# Antibody Fv design against an Austropuccinia psidii integrase domain

This site mixes hydrophobic side chains, exposed backbone and charges of both signs, so a binder has to cover nonpolar surface while accommodating the polar groups beside it. The target is an integrase catalytic domain-containing protein from Austropuccinia psidii MF-1. All structures and outcomes here come from prediction, not measurement.

Target sequence: MNDEWLCQSCSLAKSKHSPLRTESSQIVNAPGNVVVMDLMGPFPVSMDKKMYALLVQDHHSSLTTFYPLKAKSEAAGFIIEWINKFNNLTNYTVRRLQSDNGGEFSSQRLKEYLDSKGIIHEWTIPYEHHQARKIERTNRMIAEAARSMLVDSLLSVELWPYAFRQAVWVFNRVLHGTSILTPYQQVTGRTPDLTPLKVFG

Starting Fv: VH: EVQLVESGGGLVQPGGSLRLSCAASGFIFSSNFMSWVRQAPGKGLEWVANIHLSFGFTYYLDSLKGRFTISRDNAKNSLYLQMNSLRAEDTAVYYCARSVGSSPSGLDPWGQGTLVTVSS VL: DIQMTQSPSSLSASVGDRVTITCRASQGIGNDLAWYQQKPGKAPKLLLYAASILQSGVPSRFSGSGSGTDFTLTISSLQPEDFATYYCQQSHGTHSTFGQGTKVEIK

Here is the predicted structure of the unmutated complex.
Amino acid sequence: MNDEWLCQSCSLAKSKHSPLRTESSQIVNAPGNVVVMDLMGPFPVSMDKKMYALLVQDHHSSLTTFYPLKAKSEAAGFIIEWINKFNNLTNYTVRRLQSDNGGEFSSQRLKEYLDSKGIIHEWTIPYEHHQARKIERTNRMIAEAARSMLVDSLLSVELWPYAFRQAVWVFNRVLHGTSILTPYQQVTGRTPDLTPLKVFG
Amino acid sequence: EVQLVESGGGLVQPGGSLRLSCAASGFIFSSNFMSWVRQAPGKGLEWVANIHLSFGFTYYLDSLKGRFTISRDNAKNSLYLQMNSLRAEDTAVYYCARSVGSSPSGLDPWGQGTLVTVSS
Amino acid sequence: DIQMTQSPSSLSASVGDRVTITCRASQGIGNDLAWYQQKPGKAPKLLLYAASILQSGVPSRFSGSGSGTDFTLTISSLQPEDFATYYCQQSHGTHSTFGQGTKVEIK
């Protein structure tokens, strides 16, 4: 389930100060400053017994990571893993984590970990937070792309985690909005290589 | 403002069919679940079905599976419930509603409901 | 199939009273529980979701607690507009179930 952008050899150091703009010190202006999470499902049980999709998105870069889950309770472990890898393999540090108040995000294990790292956990109110609107839009794009891959290839819905993985891989390597860098480039500093891309199916 | 408006209810004979519609406005028809919930006169709420708007997966109350079909048309921001082989016990007000998150949880908003009466 | 049992089925209370309604699931549902208020002739209104999260626009006198199988809705000081029927709903897994409802009436 590894995302290739998290490999140890792919990290590039970026030495940066915080910007000096006080009113714009909303912490979304660098990778890691705000990380947003959402859990989708239940989906039909996959071939490898997954029912939920956890998406973790760095708000600034839009870099998105997908974890298929057997149960909502697995989310905490993958979030901790993601934060550890992000902090260790990039020059950025996670400062704020945003999620809804679902039980999967309220575990004692996650709380203790976040407290130990000084990471602030912000609880979003659905449909009223602008950062929640971005992850919702990303979720729609990824789900629709994954559905299209399965439909176009006449593949079993039980392969939905593979379709999600491909959709997220592509999402990170194309431009979004007015950005001149892909999510992958913003975090890794590397130009995407799209030669592995193939029509799903 | 997010709004849901049901239509298509009415009087129908047992064994008949009816298609309910729910027009949505004020939000992105996205990776939420949407649901149909019914309430028989003088009775409590009963969940009927839900659908994931982007992926299209559907789940039904077991006793209604095979007779009722939930669907959506994202281009029209519309949700549907096709009801076949209707029985007297299907008489109810039918509401459409949206899940507040990407997995089913609380439902907000609700439509005003549309009455289906199944009677000879 | 997860059964949801509300208690009591009805209660009488006066303005200002503290009101407690319980909901019990037949198996563990984490915090996958919502509470609704419904007045006659109207659609239900979401009060809380994820067992304890207050929906936008809902007065702070409403609160929820519990996880697993036992859940409580509390109205700390009942107001005239709170006389209604209240429902819990579980959304754990692929199917959803409502409790049978609790009618709160003026004493």
């Amino acid at each position: 389930m590894n995302d290739e952008w998290l490999c140890q050899s792919c990290s590039l150091a970026k030495s940066k100060h915080s910007p000096l703009r006080t009113e714009s010190s909303q912490i979304v202006n660098a990778p890691g400053n705000v990380v947003v999470m959402d859990l989708m499902g239940p989906f039909p049980v996959s071939m490898d017994k997954k029912m939920y999709a956890l998406l973790v998105q760095d708000h600034h870069s839009s870099l998105t990571t997908f974890y298929p889950l057997k149960a909502k309770s697995e989310a905490a472990g993958f979030i901790i893993e993601w934060i550890n890898k992000f902090n260790n393999l990039t020059n950025y540090t996670v400062r704020r984590l945003q999620s809804d108040n679902g039980g999967e995000f309220s575990s004692q294990r996650l709380k203790e970990y976040l407290d130990s790292k000084g990471i602030i956990h912000e609880w979003t109110i659905p449909y009223e937070h602008h950062q929640a609107r971005k992850i919702e839009r990303t979720n729609r794009m990824i789900a629709e792309a994954a559905r299209s891959m399965l439909v176009d290839s006449l593949l079993s819905v039980e392969l939905w985690p593979y379709a999600f993985r491909q959709a997220v891989w592509v999402f990170n390597r194309v431009l979004h909005g007015t950005s001149i860098l892909t999510p992958y480039q913003q975090v890794t500093g590397r130009t995407p290589d799209l030669t592995p891309l193939k029509v799903f199916g | 403002e997010v709004q849901l408006v049901e239509s298509g209810g009415g009087l129908v004979q047992p064994g008949g069919s009816l298609r309910l519609s729910c027009a949505a406005s004020g939000f992105i028809f996205s990776s939420n679940f949407m649901s149909w919930v019914r309430q028989a006169p003088g009775k409590g709420l009963e969940w009927v079905a839900n659908i994931h708007l982007s992926f299209g997966f559907t789940y039904y109350l077991d006793s209604l599976k095979g007779r009722f079909t939930i669907s959506r048309d994202n281009a029209k921001n519309s949700l549907y419930l096709q009801m076949n082989s209707l029985r007297a016990e299907d008489t109810a007000v039918y509401y459409c509603a949206r899940s507040v998150g990407s997995s089913p949880s609380g439902l907000d908003p609700w439509g005003q409901g549309t009455l289906v009466t199944v009677s000879s | 199939d997860i059964q949801m049992t509300q208690s009591p089925s009805s209660l009488s209370a006066s303005v200002g009273d503290r009101v407690t309604i319980t909901c019990r699931a037949s198996q563990g549902i984490g915090n996958d529980l919502a509470w609704y208020q419904q007045k006659p002739g109207k659609a239900p209104k979401l009060l809380l979701y994820a067992a304890s999260i207050l929906q936008s626009g809902v007065p702070s006198r409403f609160s929820g607690s519990g996880s697993g199988t036992d859940f409580t809705l509390t109205i700390s000081s009942l107001q005239p507009e709170d006389f209604a029927t209240y429902y819990c709903q579980q959304s754990h897994g692929t199917h959803s179930t409502f409790g049978q409802g609790t009618k709160v009436e003026i004493k």

Numbering is sequential along each chain. Binder residues are marked heavy or light, and unmarked residues are the target's. Each design mutates the working design, initially the starting Fv, and replaces it only if predicted to be better.

## 1. Heavy S31N, S54V, F55L and P104F

Heavy Ser31 contacts Asn139, heavy Ser54 grazes the helix around Ala143, and heavy Pro104 meets Pro42. Heavy Phe55 sits among Phe43, Ala143, Ala146, Arg147, Leu150 and Phe164. For these mutations, predicted binding is higher, and all four enter the working design.

Heavy Asn31 adds Met40 and a hydrogen bond to the Asn139 backbone, heavy Val54 rests on Ala143 and Glu144, and heavy Leu55 stays in the pocket. Heavy residues 102 to 104 form backbone hydrogen bonds with Leu39 and Gly41. These additions plausibly help, but no single mutation can be credited.

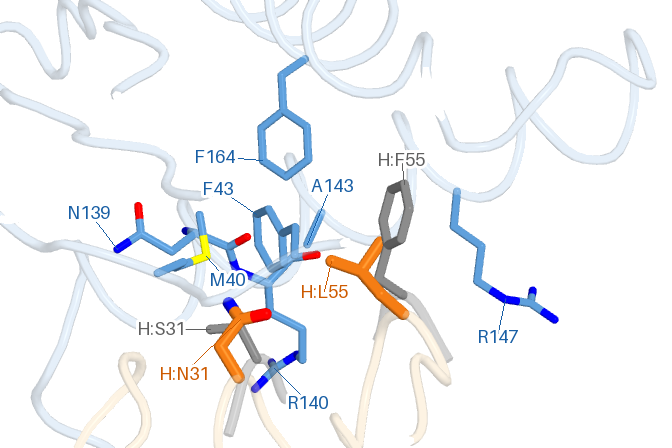
Heavy F55L and S31N near Phe43, Asn139 and Ala143, with old side chains gray, new ones orange and target residues blue. The close-ups each come from a single predicted structure, whose polar contacts are dashed; some don't hold up in repeat predictions, and the text doesn't count them.

## 2. Heavy L55F

Heavy Leu55, in CDR-H2, touches Phe43, Ala143, Arg147 and Phe164. On restoring phenylalanine, predicted binding stays put. The ring keeps these partners and adds Ala146, suggesting that leucine already fills enough of the pocket.

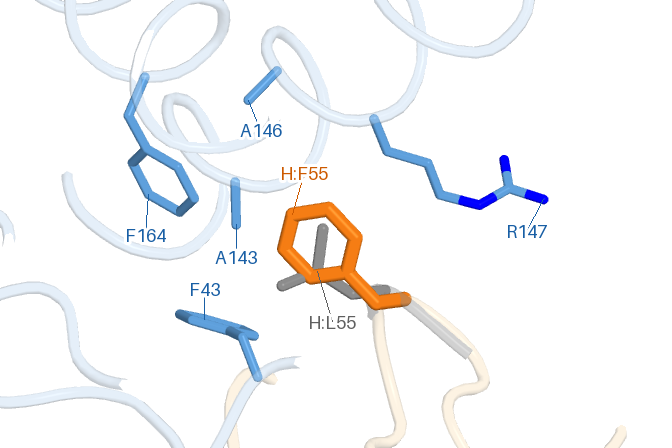
Heavy L55F among Phe43, Ala146 and Phe164.

## 3. Heavy L55K, F57L and S103Q; light D32G

Heavy Leu55 occupies its pocket, and heavy Phe57 covers Phe43, Pro44 and Val157. Heavy Ser103 bonds to the Leu39 backbone, while light Asp32 forms a salt bridge with Lys72. With these mutations in place, the binder is predicted to underperform the working design by far.

The pose shifts. Heavy Gln103 bonds to Lys72 and Glu104, but heavy Lys55 has only a backbone hydrogen bond to Arg147, heavy Leu57 loses Val157, and the salt bridge disappears. Lost packing and charge pairing may both contribute.

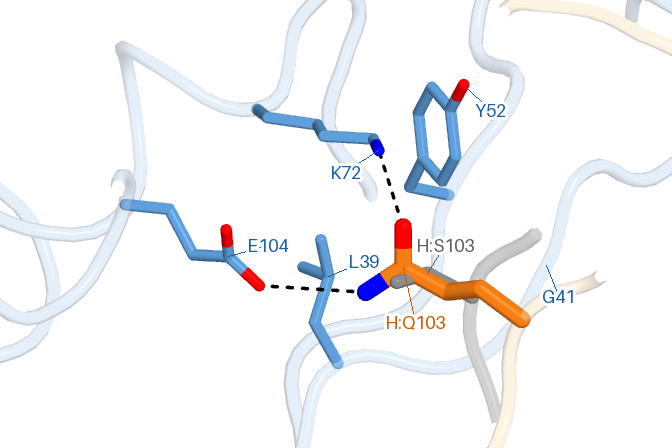
Heavy S103Q near Leu39, Lys72 and Glu104.

## 4. Heavy L55Y

Heavy Leu55 lies against Phe43 and Phe164. Given tyrosine here, modelled binding stays level. The binder moves, and heavy Tyr55 hydrogen-bonds to Asp38 and Asn139. These polar partners may compensate for leaving the pocket.

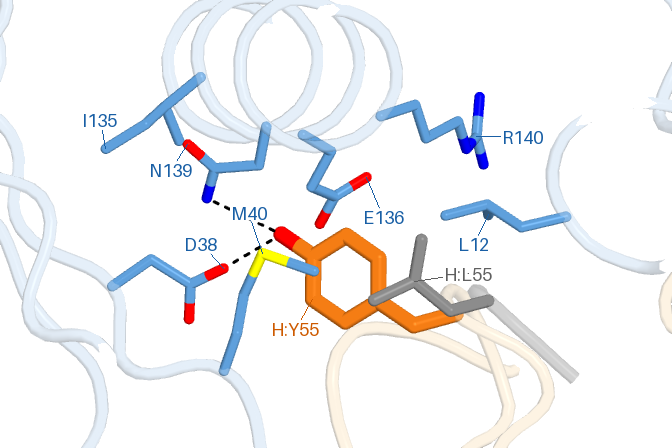
Heavy L55Y near Asp38, Met40 and Asn139, with the old binder laid onto the new pose.

## 5. Heavy G26I, L55E and R98I; light D32W

Heavy Gly26 and heavy Arg98 skim Tyr127, heavy Leu55 fills the pocket, and light Asp32 pairs with Lys72. For this set, predicted binding is much lower.

Heavy Ile98 reaches Tyr127, and light Trp32 lies against Lys72, Gly103 and Glu104. Heavy Glu55 retains only Phe43 and Ala143. A carboxylate in nonpolar surroundings and the missing salt bridge are likely costs.

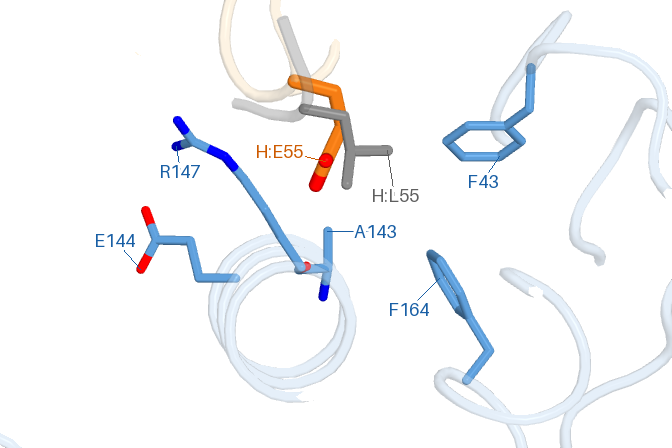
Heavy L55E near Phe43, Ala143 and Arg147.

## 6. Heavy F33D and F57Y; light Y49W and I53V

Heavy Phe33 covers Gly41 and Pro42, heavy Phe57 meets Phe43, Pro44 and Val157, and both light residues touch Asn101. Here computed binding goes down sharply.

Heavy Tyr57 keeps the same partners and light Trp49 adds Gly102, but light Val53 hardly reaches Asn101 and heavy Asp33 makes no lasting contact. Losing the ring over Gly41 and Pro42 is a plausible contributor.

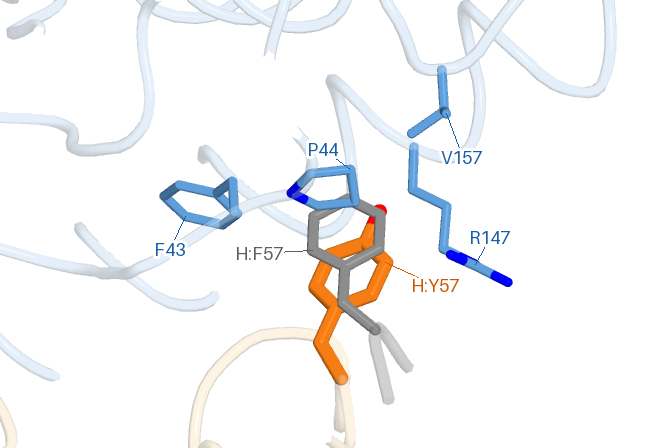
Heavy F57Y beside Phe43, Pro44 and Val157.

## 7. Heavy L55A

Heavy Leu55 spans Phe43, Ala143, Arg147 and Phe164. With alanine in place, the binder is expected to underperform the working design. The methyl group only brushes Arg147 and seems too short to fill the pocket.

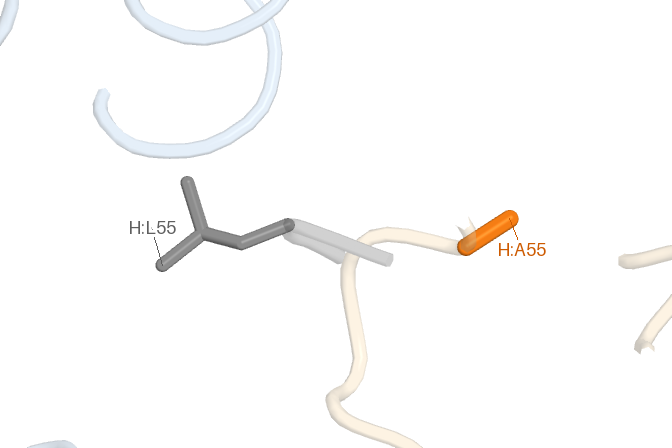
Heavy L55A, with the old binder laid onto the new pose and no target residue near enough to draw.

## 8. Heavy I28L, F29T and N31D; light G93L

Heavy Ile28 has no stable partner, heavy Phe29 grazes Arg140, and heavy Asn31 engages Met40 and Asn139. Light Gly93 skims Pro42 and Tyr52. Given these mutations, predicted binding drops.

Heavy Thr29 gains Tyr127 and Glu136, and light Leu93 gains Met51. Heavy Asp31 still bonds to Asn139 but sits near Asp38, where repulsion may outweigh those gains.

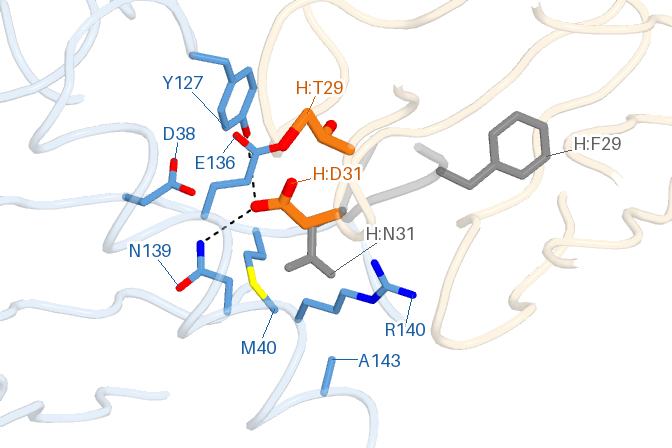
Heavy N31D and F29T near Asp38, Glu136 and Asn139.

## 9. Heavy F27Y, F57L and S103N; light T94I

Heavy Phe27 brushes Tyr127, heavy Phe57 spans Phe43, Pro44 and Val157, heavy Ser103 holds Leu39, and light Thr94 meets Pro42. For this combination, modelled binding is lower.

Heavy Asn103 adds hydrogen bonds to Lys72 and Glu104, and light Ile94 keeps Pro42. Heavy Leu57 again loses Val157, a loss that extra polar contacts may not repay.

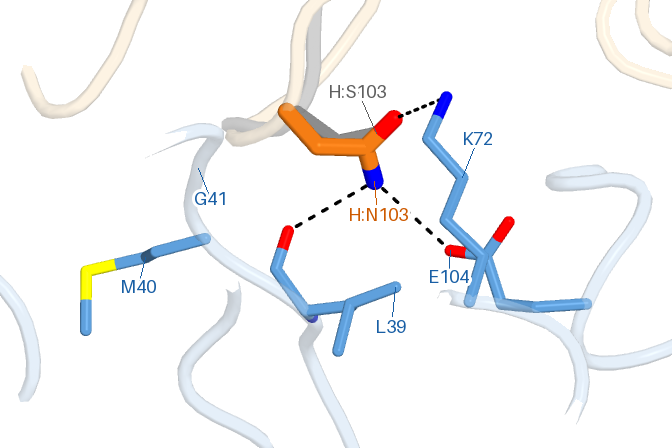
Heavy S103N near Leu39, Lys72 and Glu104.

## 10. Heavy I28L, R98S and V100I; light T94G

Heavy Ile28 lacks a regular partner, heavy Arg98 skims Tyr127, heavy Val100 skims Pro126, and light Thr94 rests on Pro42. With these changes, predicted binding stays put.

Heavy Ile100 remains marginal, heavy Ser98 has no steady partner, and light Gly94 largely releases Pro42. The original side chains probably contribute little to the interface.

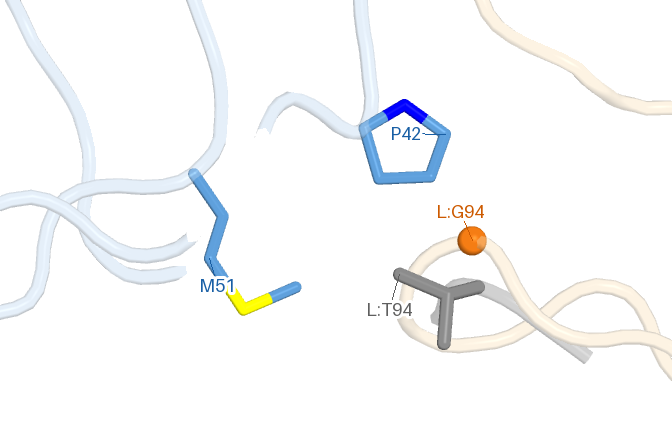
Light T94G beside Pro42 and Met51.

## 11. Heavy G26L; light D32Y, Y49W and G93L

Both glycines make only glancing contact, while light Asp32 pairs with Lys72 and framework residue light Tyr49 touches Asn101. With these mutations in place, the binder falls far behind the working design in prediction.

Light Trp49 adds Gly102, but light Ile53 loses Asn101. Light Tyr32 touches Lys72 without balancing its charge, which may explain part of the decline.

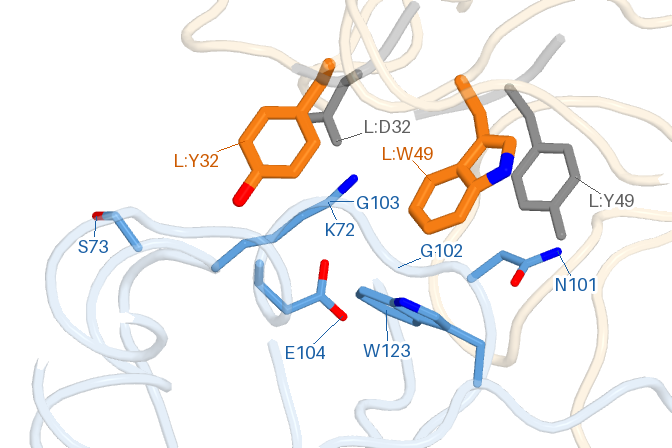
Light Y49W and D32Y near Lys72, Asn101 and Gly102.

## 12. Heavy V100W and S102Y; light N31H and Y49N

Heavy Val100 grazes Pro126, and heavy Ser102 engages Asp38, Met40 and Gly41. Light Asn31 brushes Gly103, and light Tyr49 meets Asn101. Given this set, computed binding stays level.

Heavy Trp100 covers Asp100, Asn101 and Pro126, and heavy Tyr102 lies against Asp38 and Tyr127, while both light positions disengage. New aromatic packing may offset the lost contacts and hydrogen bonds.

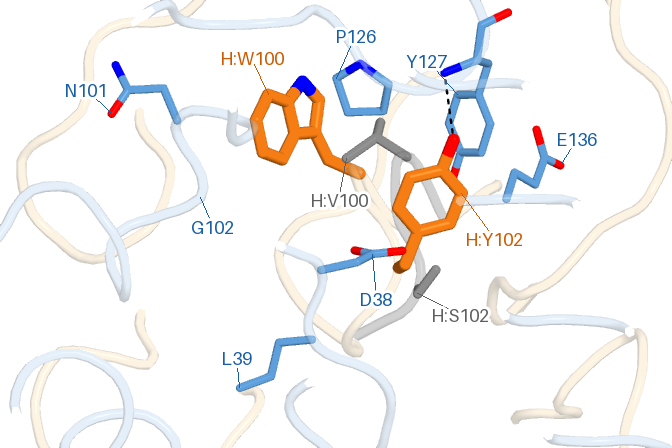
Heavy S102Y and V100W near Asp38, Pro126 and Tyr127.

## 13. Heavy L55H

Heavy Leu55 contacts Phe43, Ala143, Arg147 and Phe164. For histidine, predicted binding is lower. Its ring keeps only Phe43 and Ala143. It is probably too polar for the pocket and, unlike tyrosine, finds no hydrogen bonds elsewhere.

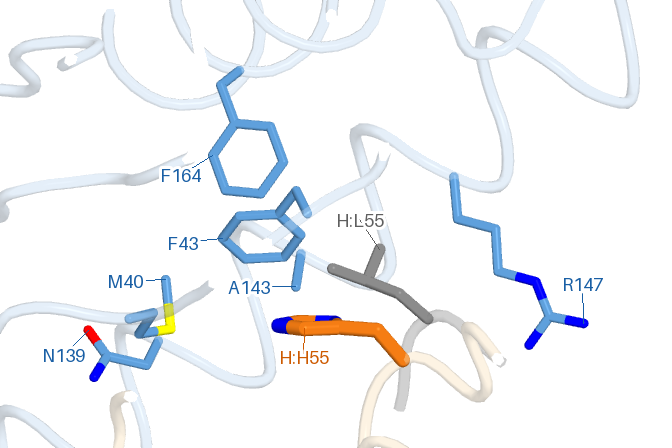
Heavy L55H near Phe43, Ala143 and Phe164.

## 14. Light D32L

Light Asp32, in CDR-L1, forms the salt bridge with Lys72. With leucine, expected binding goes down. Light Leu32 still touches Lys72, so this lone mutation suggests that the charge matters beyond simple contact.

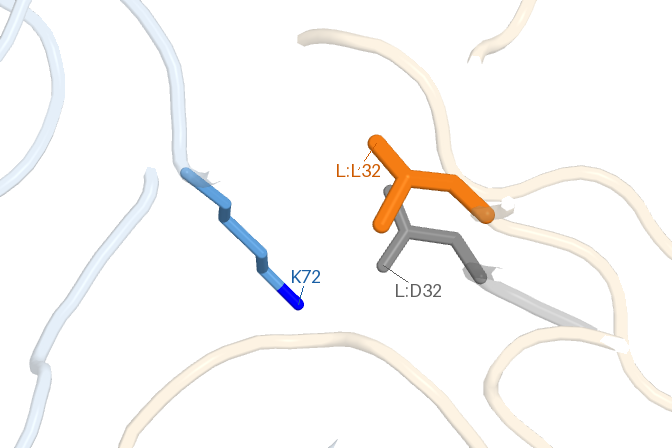
Light D32L beside Lys72.

## 15. Heavy S30G, V54S and F104P; light Q55H

Heavy Val54 rests on Ala143 and Glu144, and heavy Phe104 bonds to Gly41 through its backbone. Heavy Ser30 and light Gln55 lack stable contacts. With these mutations in place, the binder is predicted to trail the working design.

Heavy Ser54 only grazes Arg140. Heavy Pro104 meets Pro42, but proline has no backbone NH, and the Gly41 bond disappears. Either reversion could be costly.

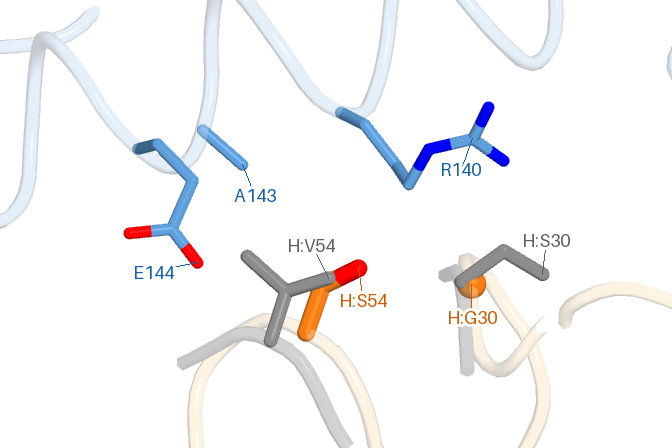
Heavy V54S and S30G near Arg140, Ala143 and Glu144.

## 16. Heavy F33H

Heavy Phe33, in CDR-H1, lies over Gly41 and Pro42. Given histidine, modelled binding drops steeply. Heavy His33 scarcely reaches Gly41, and heavy Asn31 loses Met40 and its bond to the Asn139 backbone. The larger, nonpolar ring apparently both covers the target loop and positions CDR-H1.

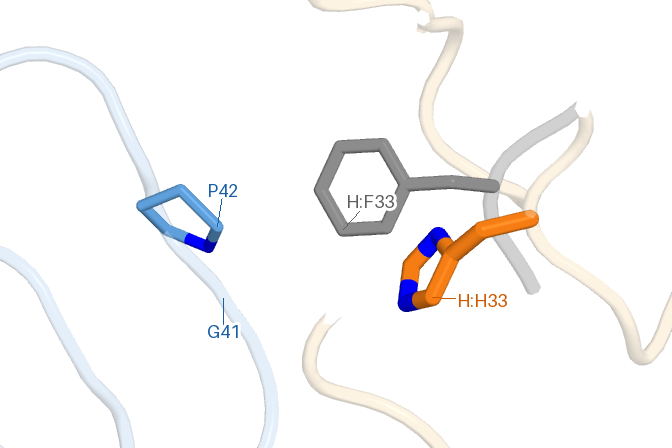
Heavy F33H beside Gly41 and Pro42.

## 17. Heavy G101L

Heavy Gly101, in CDR-H3, just brushes target Asp100. For leucine, predicted binding is higher, and the mutation joins the working design. Heavy Leu101 lies against target Asp100, and the added packing seems to outweigh a lost backbone bond between heavy Ser102 and Gly41.

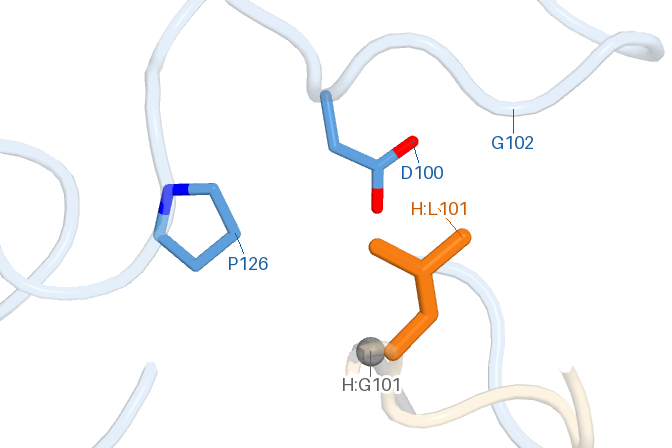
Heavy G101L near target Asp100, Gly102 and Pro126.

## The resulting Fv

Design 17 is the best overall, with predicted binding far better than at the start. It carries heavy S31N, S54V, F55L, G101L and P104F.

Final Fv: VH: EVQLVESGGGLVQPGGSLRLSCAASGFIFSNNFMSWVRQAPGKGLEWVANIHLVLGFTYYLDSLKGRFTISRDNAKNSLYLQMNSLRAEDTAVYYCARSVLSSFSGLDPWGQGTLVTVSS VL: DIQMTQSPSSLSASVGDRVTITCRASQGIGNDLAWYQQKPGKAPKLLLYAASILQSGVPSRFSGSGSGTDFTLTISSLQPEDFATYYCQQSHGTHSTFGQGTKVEIK

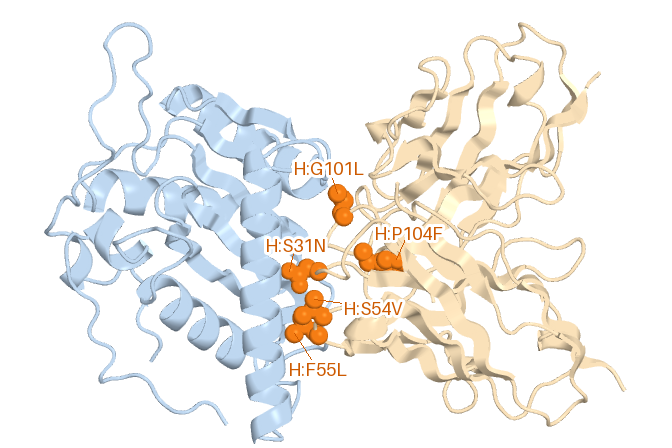
The final complex, with the target pale blue, the binder pale orange and side chains that differ from the start as orange spheres.

## What this target wants

Single mutations give the clearest guidance. The predictions favor phenylalanine at heavy 33 over Gly41 and Pro42, leucine or phenylalanine at heavy 55 against Phe43 and Phe164, aspartate at light 32 opposite Lys72, and leucine at heavy 101 against target Asp100. Tyrosine at heavy 55 is tolerated, with a shifted pose.

Combined mutations lend less certain support to neutral, hydrogen-bonding heavy Asn31, nonpolar heavy Val54, aromatic heavy Phe57, and a CDR-H3 backbone able to pair with Leu39 and Gly41.

The predictions disfavor histidine at heavy 33, alanine or histidine at heavy 55, and losing the charge at light 32. An acid at heavy 31 or 33, or either charge at heavy 55, is probably also best avoided.